# Designing a minibinder against the anti-sigma B factor antagonist

The target is the anti-sigma B factor antagonist from Alteromonadales, or possibly one domain of it.

Target sequence: MNTESEKHTVLTPENLTIYEALEIQVLFATALTQHQKIEVNLSQVTEIDCAGLQLMVALKRDALKQKKSMIYTAHSREVIALLALFNMTQFFGDPVVL

Starting binder: SIIVDEIFAPFFRKMDAKQLKKIIKAMLEDAEKLVERFGFDPAKPVIERIKSRLKNTDDTETLQELLSEAFYLVDFFVGSPEEIEEIEKEIISN

Folding the sequences together gives this model.
Amino acid sequence: MNTESEKHTVLTPENLTIYEALEIQVLFATALTQHQKIEVNLSQVTEIDCAGLQLMVALKRDALKQKKSMIYTAHSREVIALLALFNMTQFFGDPVVL
Amino acid sequence: SIIVDEIFAPFFRKMDAKQLKKIIKAMLEDAEKLVERFGFDPAKPVIERIKSRLKNTDDTETLQELLSEAFYLVDFFVGSPEEIEEIEKEIISN
Repeated sequence: MNTESEKHTVLTPENLTIYEALEIQVLFATALTQHQKIEVNLSQVTEIDCAGLQLMVALKRDALKQKKSMIYTAHSREVIALLALFNMTQFFGDPVVL
Repeated sequence: SIIVDEIFAPFFRKMDAKQLKKIIKAMLEDAEKLVERFGFDPAKPVIERIKSRLKNTDDTETLQELLSEAFYLVDFFVGSPEEIEEIEKEIISN
């Protein structure tokens, strides 16, 4: 009996910008089809823009709609700065249930 | 869109004009990349209109509307193919 679909995975993206948005969407959607729990480690994120923030929100919403868990962890300085610009530093704190 | 109306807009309503303008400018930079890199030309007149309006207002309700318009331009890359098609129609119709 295989339980791999119930195991978690960790994704470690480096760029969350409009240039990578479609690629990241595919990566995250594929992870959601394969796993029940997805951790997105943001410690390596060196570039993020408003499209990247929108993508983070949309993907967390998509995980919630599928009754799956997606959490963002280890926010880099660049991610924290963008969240502060939007007054959303508490929105993605660990863990935030939407 | 649900993301703008339910998730982002409550934060935008708490912001002053200075902060709203910073975010609008940042989103316009993203929207300009859509035109430049991906050829999303229907966004051009919307971008120029928003830039023009930014110069002429400090009214936060107006700025919140401009921010939602800028958000729509970028939301293209976070949606499903069906959502992208609907967003393109809305942008074209202005």

Every structure and effect described here is computed, not measured, with each outcome resting on how a structure prediction model rates the interface.

## The contact faces of helices 1, 2 and 4

Round 1. What does F11A+I23Y+F71L do to the starting binder?

Result: It ranks far lower, so the starting binder remains the template, the best design so far on which each round builds. In the template, F11 lies against target N87, M88 and F91, I23 against target L85 and F86, and F71 against target Q54. The variant has no reliable predicted pose. Shrinking two rings while enlarging I23 plausibly spoils the fit, but no single mutation can be blamed.

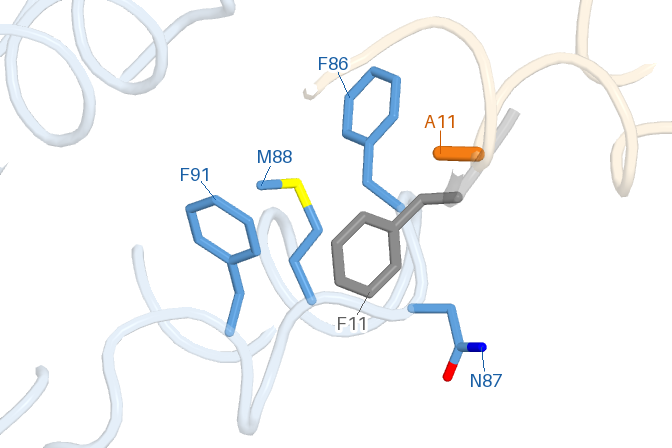
F11A beside target F86, N87, M88 and F91, with the old side chain gray, the new one orange and target residues blue. Throughout, dashed lines are the polar contacts of just the one model drawn; the discussion ignores those that don't recur across predictions.

Round 2. How does Q19E+K33R+F71L compare?

Result: The combination is predicted to be severely damaging. In the template, Q19 hydrogen bonds to target N87 and the backbone of target L85, while K33 rests on target I18 and Y19. Glutamate cannot donate hydrogen bonds as glutamine does, and F71L again removes the ring beside target Q54. Without a dependable pose, the cause stays open.

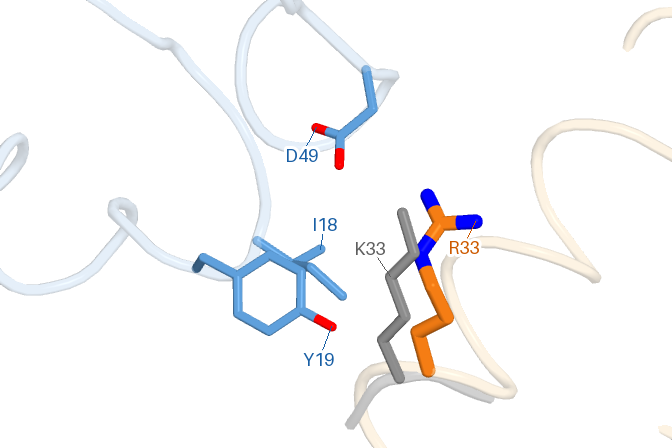
K33R near target I18, Y19 and D49.

Round 3. What follows from I3E, in helix 1?

Result: The design ranks higher and becomes the template. I3 sat against target A58, whereas E3 only grazes target R61. Binder V4 now meets target V57 and A58, and binder M27 reaches target F86. An acidic side chain may suit the neighbourhood of an arginine, but that contact is faint, so the gain may owe more to the added packing.

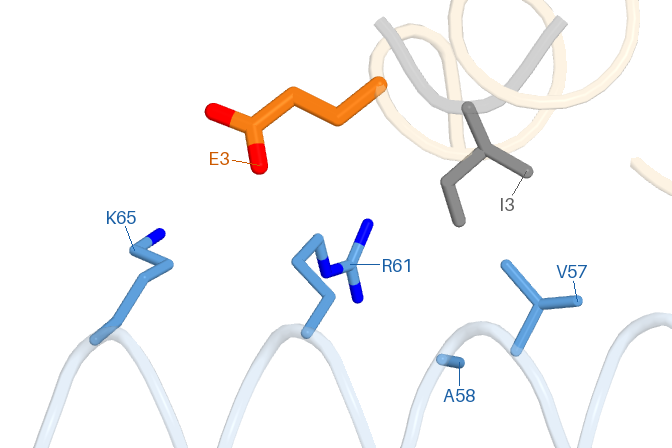
I3E near target V57, A58, R61 and K65.

## Around binder D30, R37 and F8

Round 4. Where does D30L+R37K+F71H rank?

Result: Far lower than the template. Binder D30, in helix 2, hydrogen bonds to the backbone of target C50 and A51, which a leucine side chain cannot do. The other mutations alter the residues lying on target Y19 and Q54. The variant cannot be placed with confidence, so the lost hydrogen bonds are only one candidate explanation.

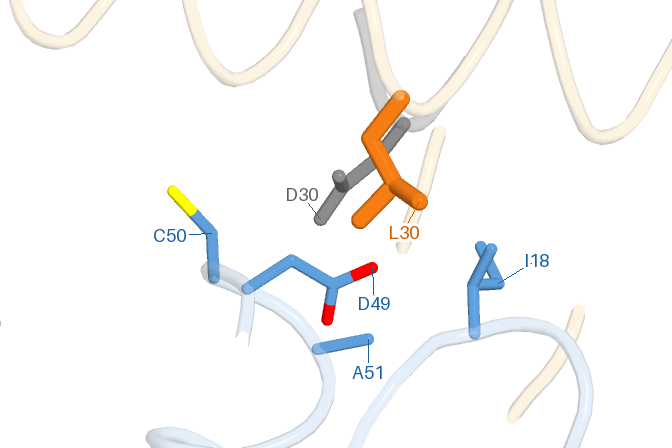
D30L, with the variant laid onto the earlier design's pose, near target I18, D49, C50 and A51.

Round 5. What is the effect of F8I+M15T+I87V?

Result: This set is predicted to be highly damaging. Binder F8 nestles among target L53, Q54, V57, F86 and M88, and I8 keeps only V57. Binder T15 trades methionine's packing on target F86 for a hydrogen bond to target N87, and binder V87 lets go of target L22. Binder V4 and K22 lose contacts too. Isoleucine is probably too short for the ring's site, though the other mutations may contribute.

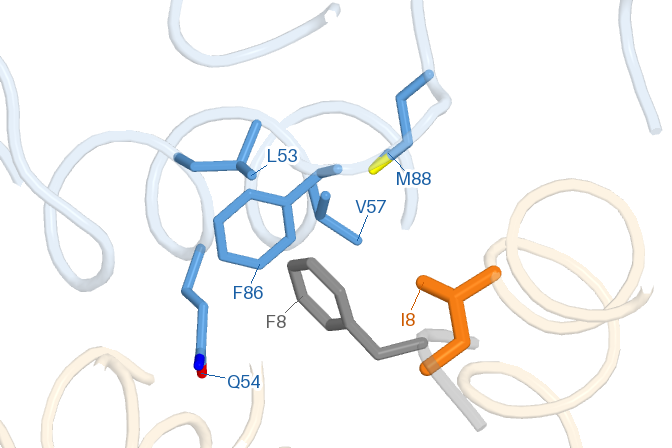
F8I among target L53, Q54, V57, F86 and M88.

Round 6. What does D30A do on its own?

Result: It ranks lower. Alanine still touches target D49 and removes a close pairing of negative charges, but gives up the hydrogen bonds to the backbone of target C50 and A51. Binder F11 also loses target N87, and binder E88 loses target L22. The hydrogen bonds appear to be worth more than relief from the repulsion.

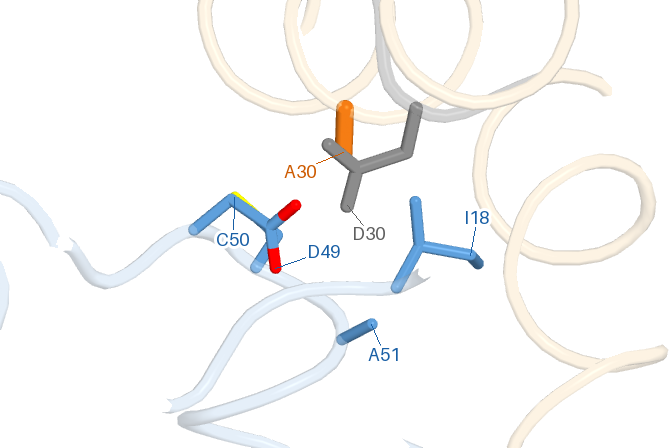
D30A beside target I18, D49, C50 and A51.

Round 7. How does R37K+I87L fare?

Result: The pair is predicted to be tolerated, ranking about level, and is not carried forward. Binder K37 only brushes target Y19, and binder L87 and E88 are out of steady contact with target L22. Binder Q19 picks up a hydrogen bond to target N87 that the current template lacks. The weakened contacts seem either minor or offset by this bond.

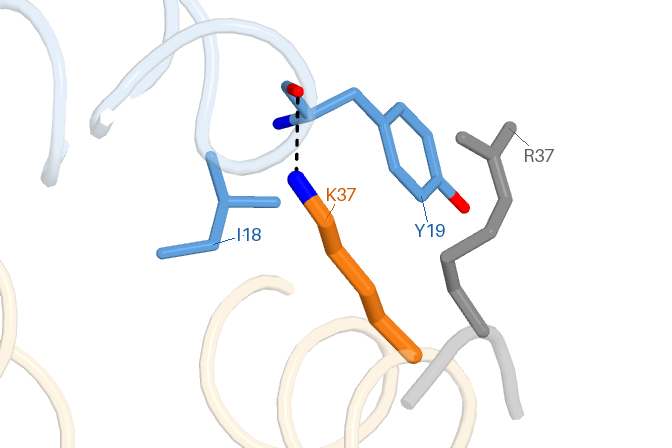
R37K near target I18 and Y19.

Round 8. What happens with F8Q+I84L?

Result: The variant ranks far lower. Glutamine puts a polar amide where binder F8 met a largely hydrophobic surface, and I84L reshapes a helix 5 residue that lay on target L22 and Q25. No trustworthy pose emerges. Losing the ring is the likelier cause, in line with round 5, but it is not isolated here.

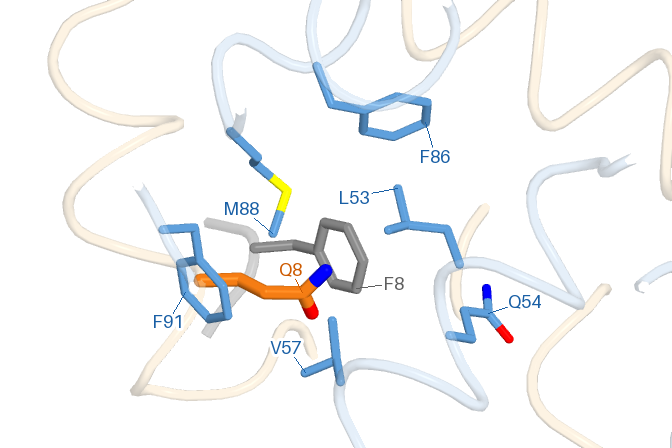
F8Q with target L53, Q54, V57, F86, M88 and F91.

## Helix 1 and the stretch beyond helix 2

Round 9. What does the loop mutation G39L do?

Result: The ranking is essentially unchanged, and the template keeps G39. Neither glycine nor leucine holds a contact with the target here, so the added hydrophobic surface has no evident partner. Binder F11 loses target N87 and binder E88 loses target L22. The same losses occurred in round 6, which suggests that they were not behind that drop.

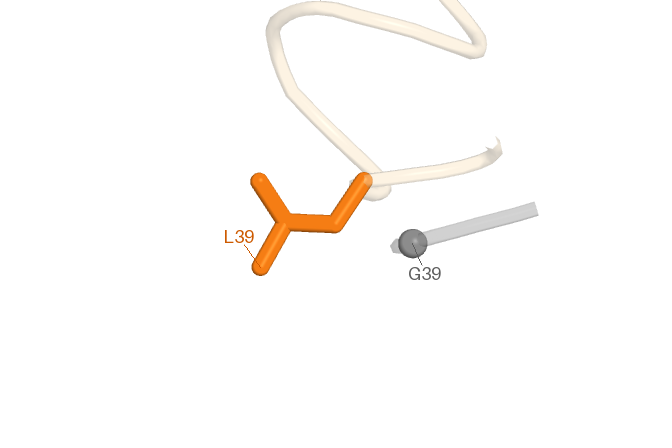
G39L, with no target residue close enough to be drawn.

Round 10. How does V4L+P42R compare with the template?

Result: It is predicted to be advantageous, and both mutations join I3E in the template. Binder L4 keeps valine's contacts with target V57 and A58 and extends to target R61, while binder Q19 regains its hydrogen bond to target N87. Position 42, in helix 3, has no stable target contact before or after. Leucine's longer reach is the visible explanation, although an indirect effect of P42R is possible.

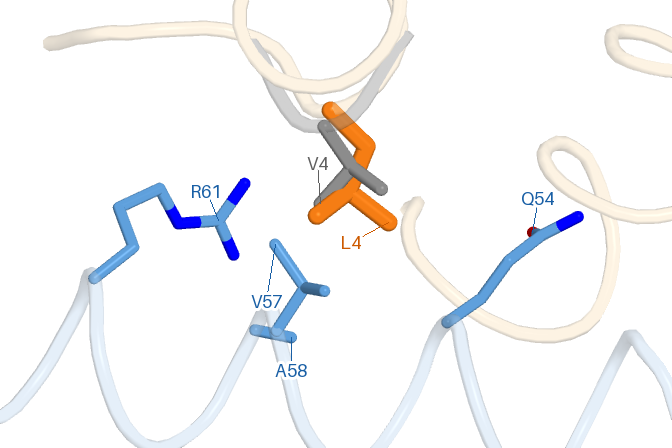
V4L beside target Q54, V57, A58 and R61.

Round 11. What comes of E3W+F12L?

Result: The design ranks far lower. Tryptophan puts a bulky, uncharged ring where binder E3 skimmed target R61, and leucine replaces the ring that binder F12 laid against target F86. Either could unsettle helix 1, but the predicted pose is too uncertain to show how.

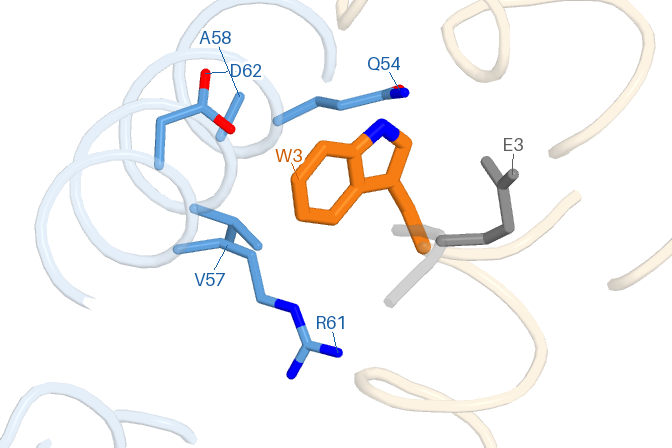
E3W near target Q54, V57, A58, R61 and D62.

Round 12. Where does F11M+K33I leave the design?

Result: It ranks far lower. Binder M11 retains target M88 and F91 but not N87. Binder I33 still lies on target I18 and Y19, and binder D30 gains a contact with target I18. These modest shifts do not explain so large a fall. The flat ring at position 11 may matter, as may the positive charge at 33, near target D49.

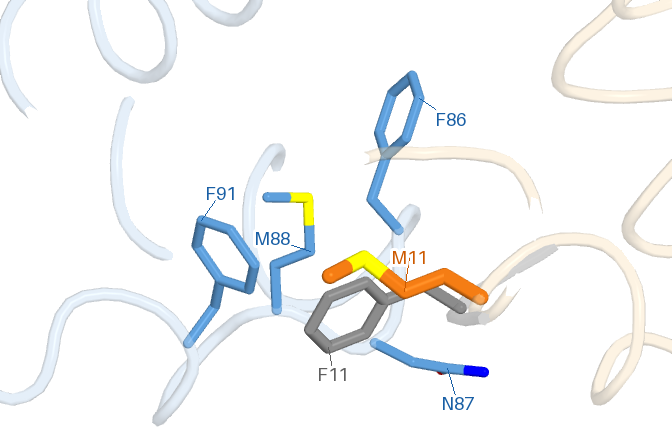
F11M beside target F86, N87, M88 and F91.

Round 13. What is predicted for F8Y+I23A?

Result: The pair is predicted to be damaging. Binder Y8 holds target V57 and M88 but loses L53, Q54 and F86. Binder A23 keeps target F86 and no longer reaches L85, and binder L4 comes away from target V57, A58 and R61. Tyrosine's hydroxyl may stop the ring from seating fully and shift helix 1, though the smaller side chain at 23 could share the blame.

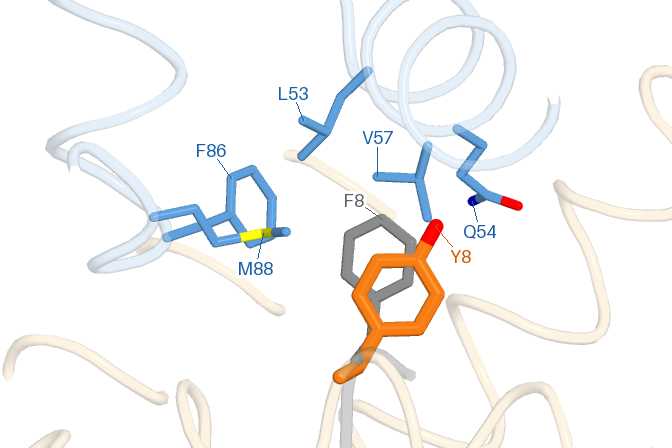
F8Y among target L53, Q54, V57, F86 and M88.

## Helix 4 and the middle of helix 2

Round 14. How does A26P+F77I fare?

Result: It ranks far lower. Binder F77, in helix 4, spans target I18, A21 and L22, while isoleucine reaches only A21. Binder P26, like alanine, hardly meets target C50, and binder F11 loses target N87. Besides the reduced packing, proline may strain helix 2, since it lacks the backbone hydrogen that a helix uses for bonding.

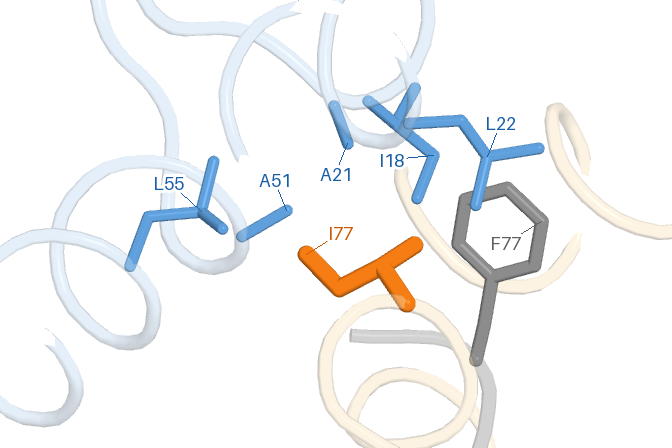
F77I near target I18, A21, L22, A51 and L55.

Round 15. What does F77L do alone?

Result: This mutation is predicted to be damaging. Leucine holds none of the ring's contacts with target I18, A21 and L22. As isoleucine also covered less of this patch, hydrophobic character seems insufficient without phenylalanine's reach and breadth.

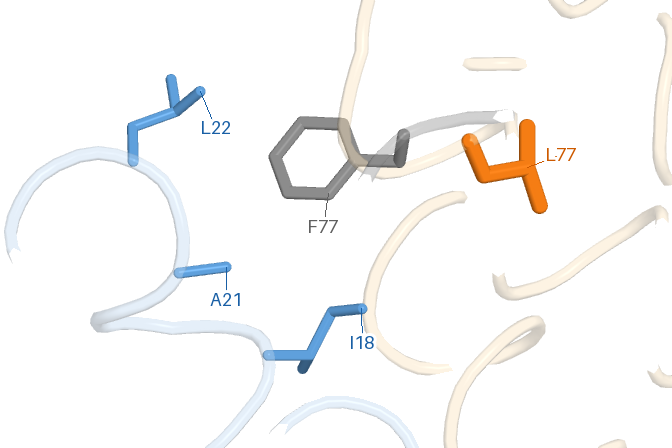
F77L near target I18, A21 and L22.

Round 16. What is the effect of L4D+V74L+I91W?

Result: The variant ranks far lower. Binder D4 exchanges packing on target V57, A58 and R61 for a salt bridge with R61, and binder E3 forms another with target K65. Binder L74 leaves target A51 and only skims C50 and Q54, while binder position 91 still has no lasting contact. Binder F8 loses target Q54, and binder Q19 its bond to target N87. The new charge pairs apparently cannot make up for these losses.

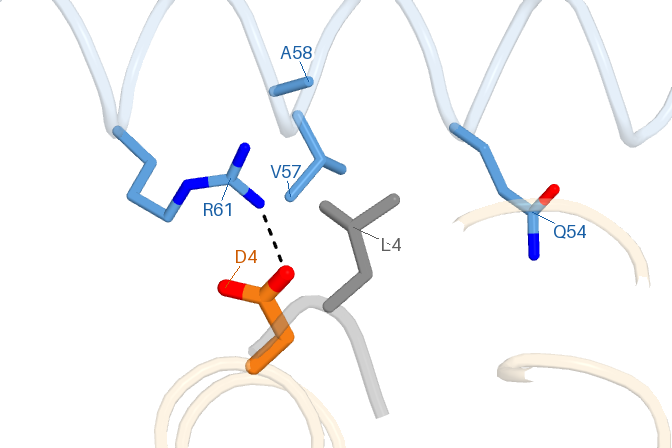
L4D beside target Q54, V57, A58 and R61.

Round 17. What happens with F71L+F77K+E88R?

Result: Together they are predicted to be severely damaging. Helix 4 gives up the rings that lay on target Q54 and on target I18, A21 and L22, and the charge reverses at binder position 88, on the fringe of target L22. Lysine would be expected to suit that hydrophobic patch poorly, but there is no reliable pose to confirm it.

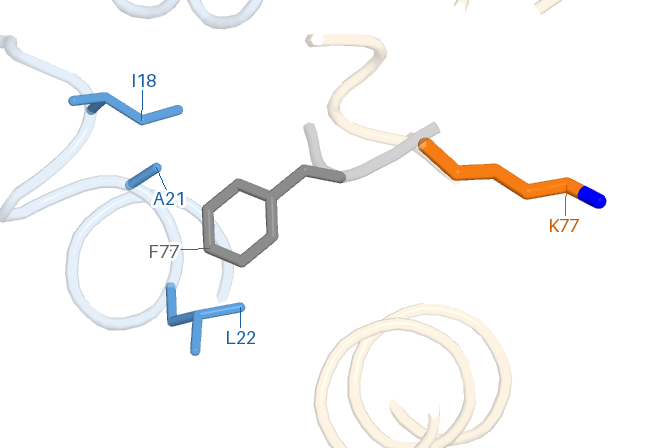
F77K, with the variant laid onto the earlier design's pose, near target I18, A21 and L22.

Round 18. Where does F8V+F71L rank?

Result: Far lower than the template. Binder V8 sustains none of the contacts of F8, and binder L71 scarcely reaches target Q54. Helix 2 loosens as well, with Q19 losing its hydrogen bonds to target L85 and N87, and binder I23 leaving target L85. This spread suggests that one or both rings help position the rest of the binder.

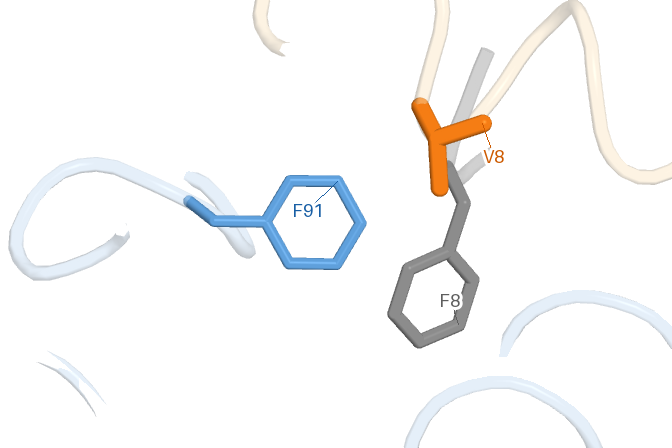
F8V, with the old binder laid onto the new pose, near target F91.

Round 19. What follows from A26L+K33R+L34A?

Result: The design ranks higher and becomes the template. Binder L26 settles against target C50, which alanine only grazed. Binder R33 leaves target I18, keeps Y19 and forms a salt bridge with target D49, possibly easing that residue's repulsion of binder D30. Binder A34 still touches target I18. Elsewhere, binder V78 gains target A21, while binder L4 loses target R61 and binder Q19 its bond to target N87. K33R was also in the much lower-ranked variant of round 2, so the credit belongs to the combination.

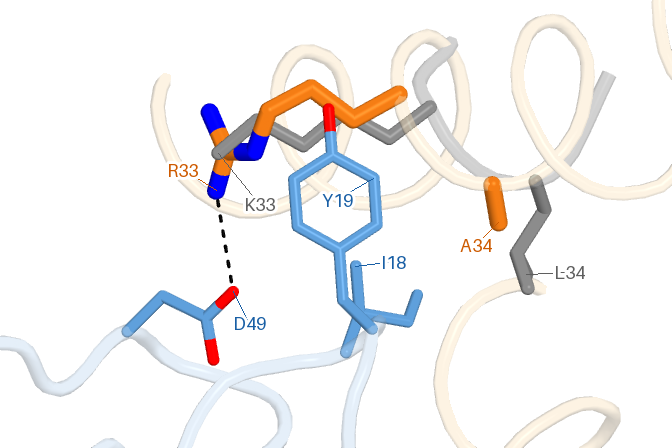
K33R and L34A beside target I18, Y19 and D49.

## The interface as a whole

The best design is that of round 19, which carries I3E+V4L+A26L+K33R+L34A+P42R. It ranks far higher than the starting binder, and its interface is predicted with confidence.

Final binder: SIELDEIFAPFFRKMDAKQLKKIIKLMLEDAERAVERFGFDRAKPVIERIKSRLKNTDDTETLQELLSEAFYLVDFFVGSPEEIEEIEKEIISN

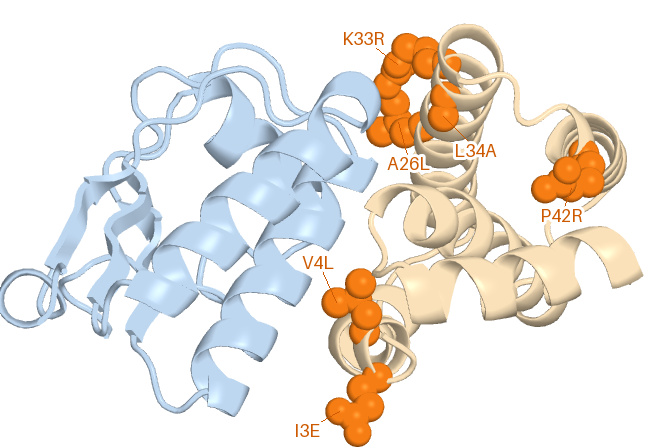
The whole final complex, with the target pale blue, the binder pale orange and the side chains that differ from the start as orange spheres.

What does this target want from a binder?

The predictions favor phenylalanines on its hydrophobic surfaces: binder F8 among target L53, V57, F86 and M88, binder F77 on target I18, and probably binder F11, F12 and F71 alongside. Only F77 is tested alone, but every variant that replaces one of these rings ranks lower.

At target D49, C50 and A51, the predictions favor an aspartate at binder position 30 that hydrogen bonds to the backbone, despite the like charge nearby. Combined mutations also support arginine at 33 to pair with target D49, leucine at 26 against target C50, and leucine at 4 against target V57 and A58. Glutamate is preferred to isoleucine at position 3, and there appears to be some freedom at binder positions 37, 39 and 87.

The changes to avoid are shrinking the interface rings or making them polar, removing the hydrogen bonds of D30 and, on less direct evidence, putting proline in helix 2 or trading hydrophobic packing for a salt bridge at position 4.